A phenylalanine on one of the target's helices offers its ring to the binder, with aliphatic side chains beside it and arginines and an aspartate further out. The target is the PTS sugar transporter subunit IIA from an unclassified Gemella, possibly a single domain of it, and the binder is a nanobody. Structures and outcomes here all come from computational prediction, and nothing has been measured experimentally.

Target sequence: MIVDILKVNKTENIEGVYREVADYLHTNKILADKCVFFEELKHREELGSIKIYDDVYLPHILSENILKNIILRVDGYREKVLFILIGNADEEVRSKIFRIITKLLDRNFIEELFRYSKQEFEEKIKII

Starting nanobody: QVQLQESGGGLVQAGGSLRLSCAASGSISYIASMDWDRQAPGKQRELVATILRTKILNYADSVKGRFTISRDNAKNTVYLQMNSLKPEDTAVYYCNAWVFDERLLLIRYWGQGTQVTVSS

The two are predicted to dock like this:
Amino acid sequence: MIVDILKVNKTENIEGVYREVADYLHTNKILADKCVFFEELKHREELGSIKIYDDVYLPHILSENILKNIILRVDGYREKVLFILIGNADEEVRSKIFRIITKLLDRNFIEELFRYSKQEFEEKIKII
Amino acid sequence: QVQLQESGGGLVQAGGSLRLSCAASGSISYIASMDWDRQAPGKQRELVATILRTKILNYADSVKGRFTISRDNAKNTVYLQMNSLKPEDTAVYYCNAWVFDERLLLIRYWGQGTQVTVSS
Repeated sequence: MIVDILKVNKTENIEGVYREVADYLHTNKILADKCVFFEELKHREELGSIKIYDDVYLPHILSENILKNIILRVDGYREKVLFILIGNADEEVRSKIFRIITKLLDRNFIEELFRYSKQEFEEKIKII
Repeated sequence: QVQLQESGGGLVQAGGSLRLSCAASGSISYIASMDWDRQAPGKQRELVATILRTKILNYADSVKGRFTISRDNAKNTVYLQMNSLKPEDTAVYYCNAWVFDERLLLIRYWGQGTQVTVSS
């Protein structure tokens, strides 16, 4: 599982964040098709809100379009954005994602997670 | 496929107490949190109390010391004990829950709401 941080530049809305993330992931061969990715995010939002707090977005999908499992923190946007993108989930991956999502419902944990350096962020996610 | 049903609302005089209940049923995989929100006429919905599966509790400042949230995991039920009620507590109270399913999806479900009216 890849654990990474992307800094976005002067993005006005969440859709702009999605575009920068899609470009990054496609360039790094993590995402097969950007248009499919946007459709999948829209579909996920239709099932229910991805905002776990007013200022925290948790876009998460399970899709063959995701070539490598990744947890991506977004820096440089006015709100907190954390992507959980899974291409293939065995029982260990499912158990790990379950534990991570449960901790993310604690606002204090989210606040700590977004203050970490890249190395600290990777370390904390891996030990969950 | 999760249904939430509130009960226990009603009319009460200021200084009184009410206990709200919310029972979850249906295709329940894992309830990560259960919450109470409220919405007064003409106002935005606000979070009142949260109880996480990890037993972390959170309350709005306006209700601290007066309201207590609790959870019975065996019954998939959350309670809100409301003491020292004020007219400002008048609102529709909504139960909601974040539920995690086998598809790795975290989905929020809402109840229909129960009216609480506090008269002076």

Numbering runs sequentially along each chain and follows no antibody scheme. The phenylalanine is the target's Phe98, met by the binder's Tyr30 in CDR1 and Phe100 in CDR3. Each variant is built on and compared with the baseline, the best design so far. Edits are always to the binder.

The first variant is Leu52 to Phe, in CDR2, where the leucine rests against the target's Leu105 and Asp106. Predicted affinity falls. The ring keeps both partners, but the binder's Tyr30 leaves the target's Phe98 and its Ile56 leaves the target's Asp106, suggesting that the added bulk shifts the surrounding loops.

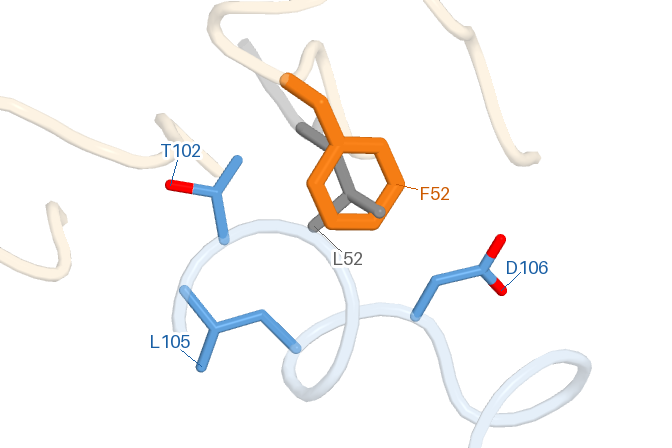
Leu52 to Phe beside target Thr102, Leu105 and Asp106, with the old side chain gray, the new one orange and the target blue. Dashes in these pictures mark polar contacts in a single prediction; the text counts only contacts that most of the models share.

Next come Ser33 to Phe, Leu104 to Gln and Leu106 to Trp together. The CDR1 serine grazes the target's Leu105. In CDR3, Leu104 lies against the target's Ile86, Arg94 and Ile97, while Leu106 meets the target's Ile101 and hydrogen-bonds through its backbone to Arg44 and His60. The predicted effect is strongly negative, and no reliable pose emerges. Crowding and lost hydrophobic contact are both plausible, but the edits cannot be separated.

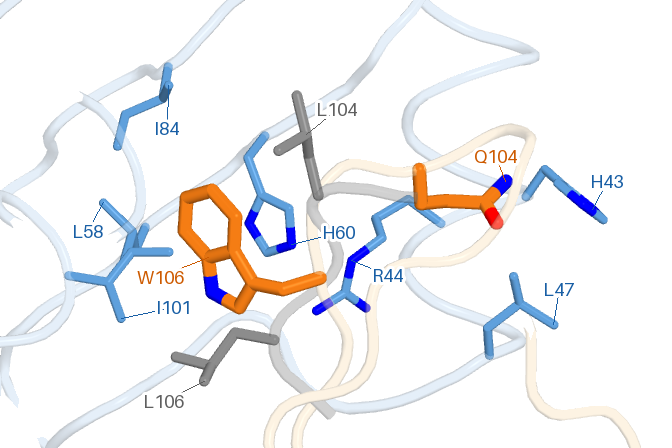
Leu106 to Trp and Leu104 to Gln with target His43, Arg44, Leu47, Leu58, His60, Ile84 and Ile101.

Another variant combines Tyr30 to Phe, Leu52 to Phe and Ile107 to Leu. The old residues touch the target's Phe98, its Leu105 and Asp106, and its Leu47, respectively. The modelled interaction gets weaker. Each replacement keeps its partners, but the binder's Ile56 again loses the target's Asp106. Phe52 is unfavorable alone, so this says little about the other edits.

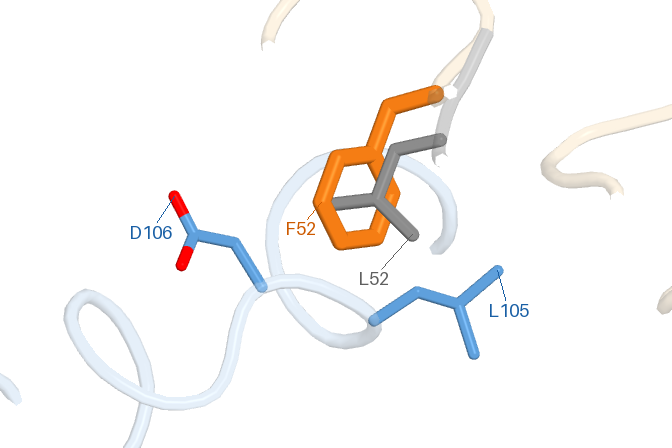
Leu52 to Phe next to target Leu105 and Asp106.

Leu104 to Ile moves the branch point of the side chain that sits on the target's Ile86, Arg94 and Ile97. This is expected to hurt. Isoleucine stays on both target isoleucines and trades Arg94 for Leu62. With size and hydrophobicity unchanged, shape is the likely cause.

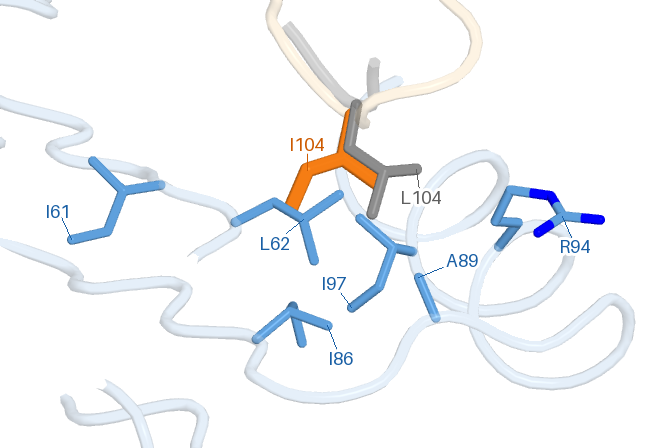
Leu104 to Ile among target Ile61, Leu62, Ile86, Ala89, Arg94 and Ile97.

Phe100 to Glu replaces the ring that covers the target's Phe98 and Ile101. Predicted affinity drops. Glutamate reaches the same residues, though the binder's Trp98 loses the target's Lys51. A carboxylate probably pays for shedding water on this nonpolar patch without gaining a charged partner.

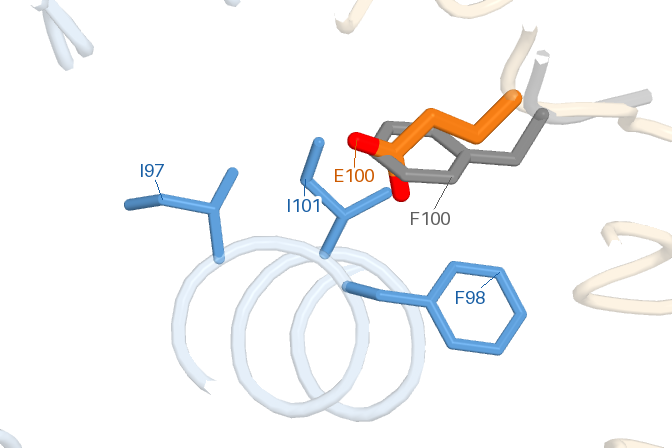
Phe100 to Glu near target Ile97, Phe98 and Ile101.

Tyr30 to Pro, Ser33 to Pro and Phe100 to Ala arrive as a set. Both old rings contact the target's Phe98, and the serine brushes its Leu105. The set is predicted to be very harmful, leaving no dependable pose. Prolines may distort CDR1 and removing the rings may uncover the hydrophobic patch, but no single edit can be blamed.

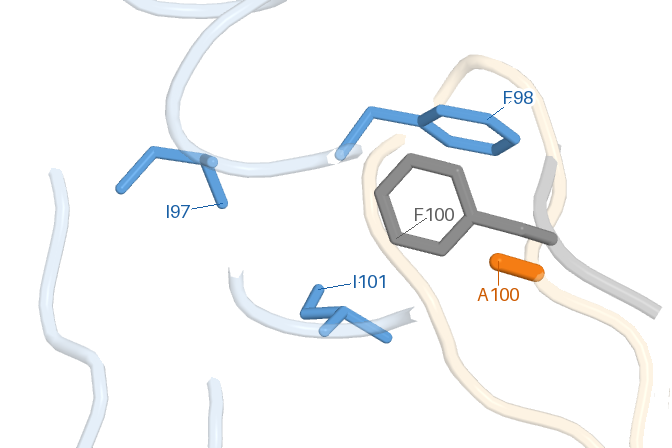
Phe100 to Ala near target Ile97, Phe98 and Ile101.

Thr54 to Asp alters a CDR2 residue that only skims the target's Thr102. The predicted effect is positive, and the edit enters the baseline. Aspartate makes no lasting target contact itself. Around it, the binder's Leu57 takes over from Leu52 and Ile56 on the target's Asp106, and Leu52 also leaves the target's Leu105. The binder's Ala32 gains the target's Thr102, and its Leu104 gains the target's Phe98. The benefit seems indirect, perhaps a reseating of the loops.

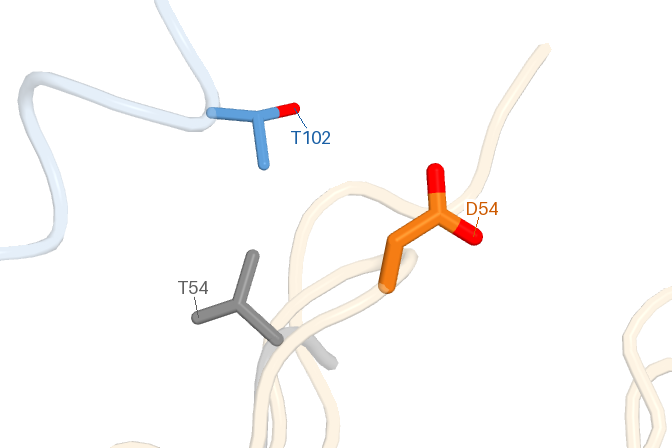
Thr54 to Asp beside target Thr102.

Leu106 to Ile tests the residue that lies on the target's Ile101 and bonds through its backbone to Arg44 and His60. The swap is predicted to be harmless, with no gain, and the baseline keeps leucine. Isoleucine preserves those contacts and also leans on the target's His60, so either aliphatic shape appears to fit.

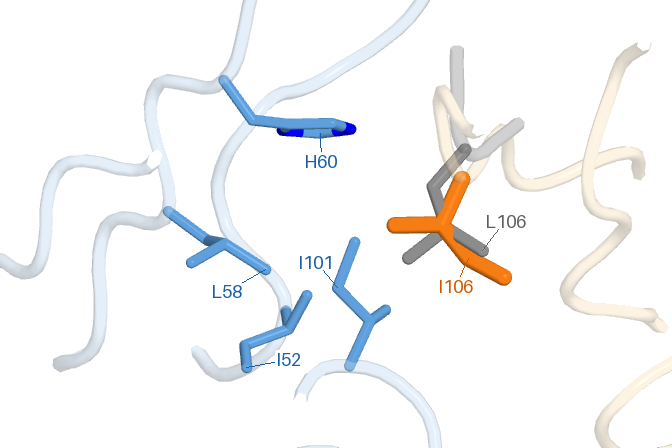
Leu106 to Ile among target Ile52, Leu58, His60 and Ile101.

Ser33 to Ile enlarges a side chain in marginal contact with the target's Leu105. Predicted affinity falls sharply. Isoleucine does settle against that leucine, but the binder's Ala32 loses the target's Thr102, and its Leu104 moves from the target's Phe98 to Ile86. The branched side chain may wedge the loops out of place, in keeping with the poor showing of the variants carrying Phe or Pro here.

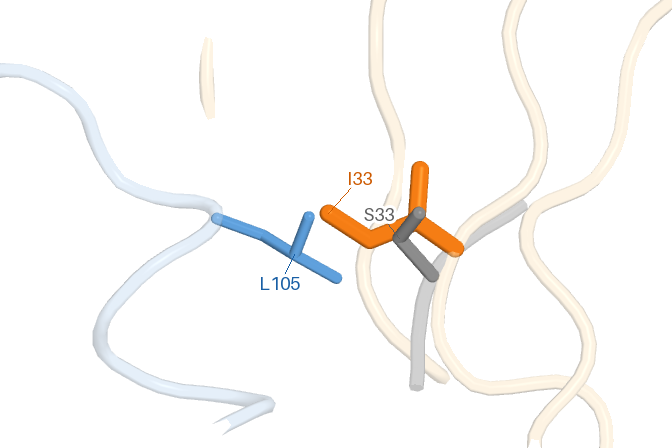
Ser33 to Ile beside target Leu105.

Phe100 to Leu returns to the ring on the target's Phe98 and Ile101. The modelled interaction gets stronger, and the edit is carried forward. Leucine holds both partners. The binder's Tyr30 now hydrogen-bonds to the target's Thr102, which Ala32 releases, and its Leu104 regains the target's Ile86. Unlike glutamate, leucine keeps the patch nonpolar, and its smaller size may let its neighbors seat better.

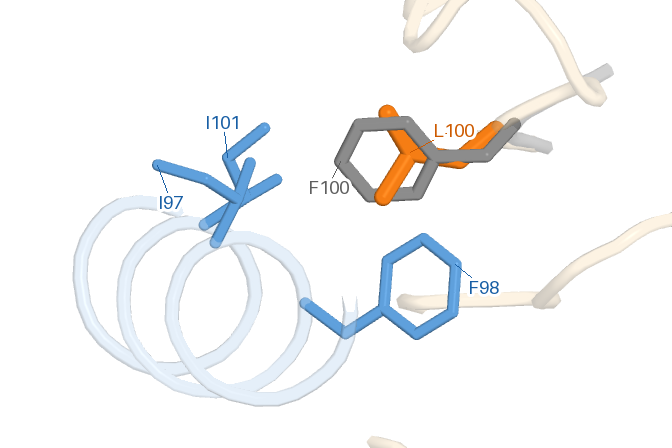
Phe100 to Leu near target Ile97, Phe98 and Ile101.

Lys55 to Tyr changes a CDR2 residue that, in the current baseline, forms a salt bridge with the target's Asp106. Predicted affinity holds level, so lysine stays. Tyrosine finds no steady partner, while the binder's Leu52 moves from the target's Thr102 to Asp106, replacing Leu57. The bridge may be worth little, as is common for solvent-exposed ion pairs.

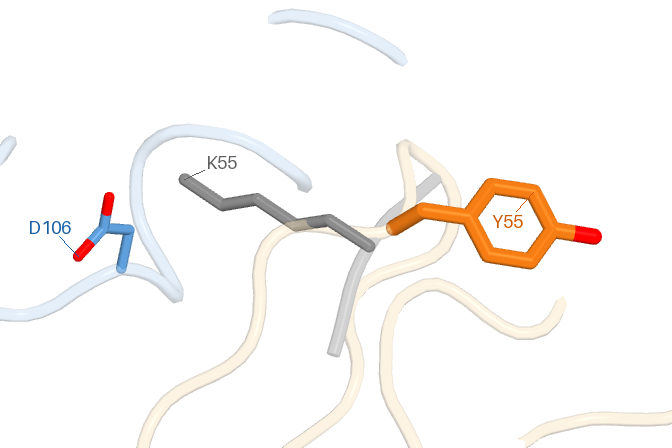
Lys55 to Tyr beside target Asp106.

Ser29 to Asn, Lys55 to Leu and Glu102 to Ala are made together. The serine skims the target's Phe98, the lysine pairs with its Asp106, and the glutamate's backbone bonds to its Arg94. The predicted effect is neutral, and the baseline stands. Asn29 remains marginal and the salt bridge again disappears. Ala102 keeps the hydrogen bond, which needs only the main chain.

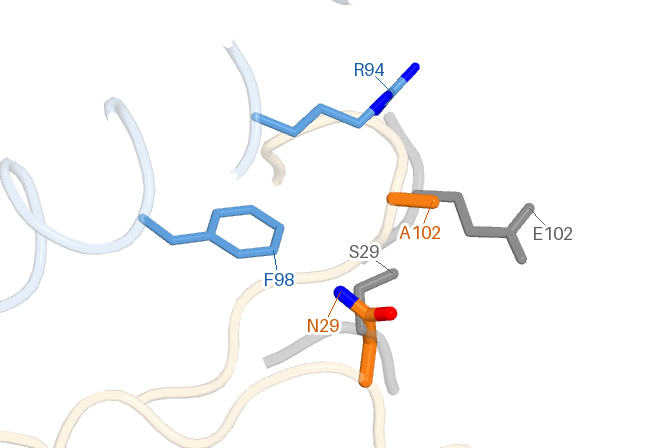
Glu102 to Ala and Ser29 to Asn near target Arg94 and Phe98.

Leu106 to Ser shortens a side chain now resting on the target's His60 and Ile101. This is expected to hurt badly. The backbone bonds to the target's Arg44 and His60 survive, but contact with Ile101 is gone, as is the bond from the binder's Tyr30 to the target's Thr102. Since isoleucine is tolerated, the position seems to need hydrophobic filling as well as its backbone bonds.

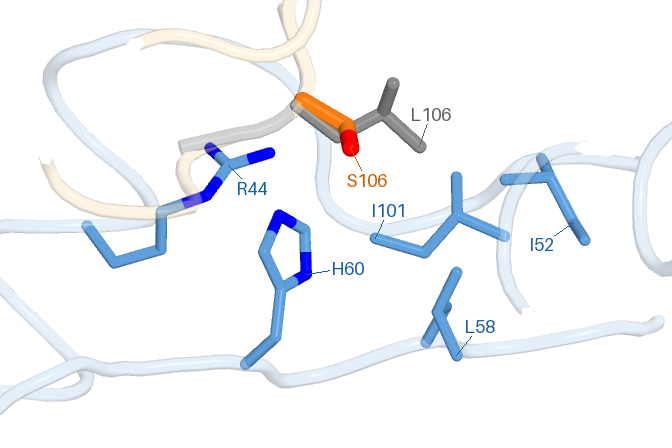
Leu106 to Ser among target Arg44, Ile52, Leu58, His60 and Ile101.

Ser29 to Asn reappears alongside Leu52 to Phe and Leu104 to Pro. The serine grazes the target's Phe98, Leu52 touches its Thr102, and Leu104 lies on its Ile86, Ile97 and Phe98. The modelled interaction gets much weaker, with no trustworthy pose. Proline could bend CDR3 and leave a hydrophobic gap, though Phe52 is already suspect and may share the blame.

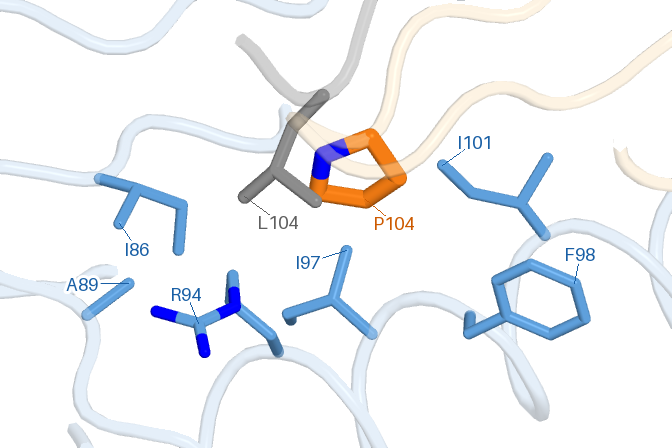
Leu104 to Pro among target Ile86, Ala89, Arg94, Ile97, Phe98 and Ile101.

Glu102 to Asp, Arg103 to Tyr and Ile107 to Tyr all fall in CDR3. The old residues, in order, bond through the backbone to the target's Arg94, brush its Leu62 and rest on its Leu47. The predicted effect is negative. Yet Asp102 adds a salt bridge to that arginine, Tyr103 settles on Leu62 and Tyr107 keeps Leu47. These contacts do not explain the loss.

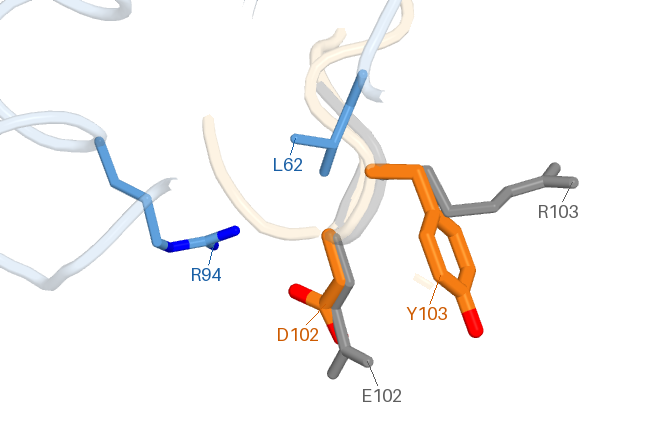
Glu102 to Asp and Arg103 to Tyr near target Leu62 and Arg94.

Ser29 to Asp comes with Leu105 to Glu and Ile107 to Leu. The serine skims the target's Phe98, the binder's Leu105 only grazes the target's Arg44, Leu47 and His60, and Ile107 touches its Leu47. Predicted affinity rises, and all three edits join the baseline. Asp29 forms a salt bridge with the target's Arg94, Glu105 lies against its Arg44 and Leu47, and Leu107 covers its Leu47 and Gly48. The binder's Leu104 trades the target's Phe98 for Leu62. Acids near the arginines plausibly help, although no edit is isolated.

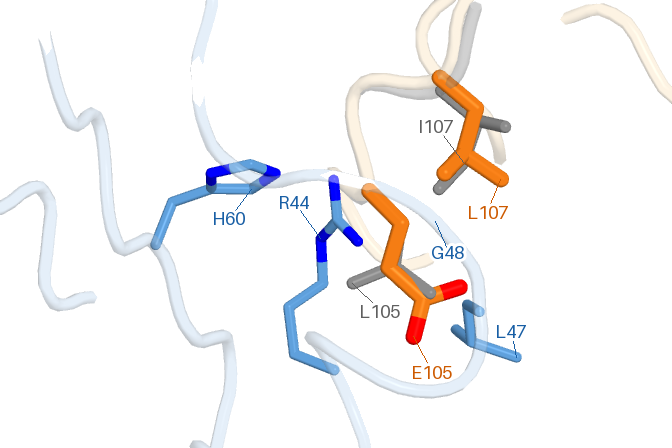
Ile107 to Leu and Leu105 to Glu with target Arg44, Leu47, Gly48 and His60.

Ala32 to Val is joined by Ile56 to Val and Asp101 to Asn. The alanine lightly touches the target's Ile101, Thr102 and Leu105, Ile56 has no steady partner, and the aspartate grazes the target's Arg94. The combination is predicted to be harmful. Val32 presses on the alanine's neighbors and on the target's Phe98, while Val56 and Asn101 make no lasting contact. The binder's Tyr30 loses the target's Phe98 and Thr102, and Asp29 loses its salt bridge. Valine may push CDR1 aside, but the other edits could contribute.

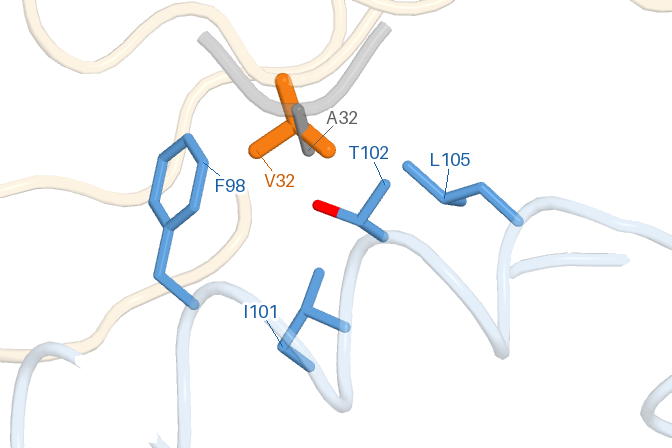
Ala32 to Val among target Phe98, Ile101, Thr102 and Leu105.

The best design overall carries Ser29 to Asp, Thr54 to Asp, Phe100 to Leu, Leu105 to Glu and Ile107 to Leu. Its predicted binding is far stronger than that of the start, and its interface is modelled with confidence.

Final nanobody: QVQLQESGGGLVQAGGSLRLSCAASGSIDYIASMDWDRQAPGKQRELVATILRDKILNYADSVKGRFTISRDNAKNTVYLQMNSLKPEDTAVYYCNAWVLDERLELLRYWGQGTQVTVSS

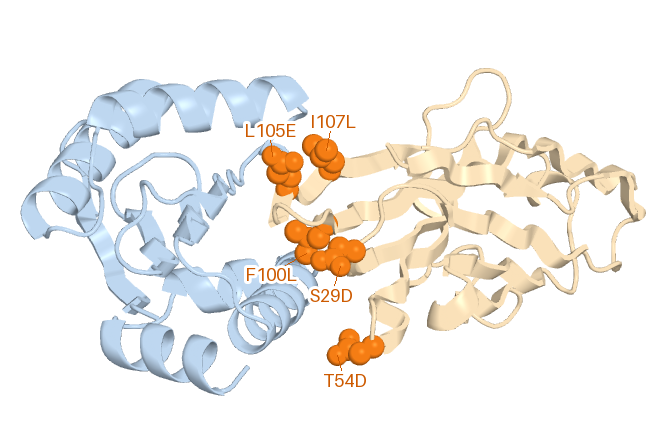
The final complex, with the target pale blue, the binder pale orange and side chains that differ from the start as orange spheres.

The predictions favor an aliphatic CDR3 on this target's hydrophobic surface. Binder position 100 does best with leucine on the target's Phe98 and Ile101, and position 104 with leucine on its Leu62, Ile86 and Arg94. Position 106 takes leucine or isoleucine, filling the space at the target's Ile101 while its backbone bonds to Arg44 and His60. The binder's Trp98, never edited, covers the target's Ile52 and Leu105, and its Tyr30 spans the target's Phe98 and Thr102.

Around that core, the predictions favor aspartate at binder position 54 and, as a group, acids at 29 and 105 facing the target's arginines with leucine at 107. The side chains of the binder's Lys55 and Glu102 appear replaceable. Best avoided are glutamate at 100, isoleucine at 104, serine at 106, phenylalanine at 52 and extra bulk at 33, and possibly at 32. Added contacts alone are a poor guide, since several variants gain them while predicted affinity falls.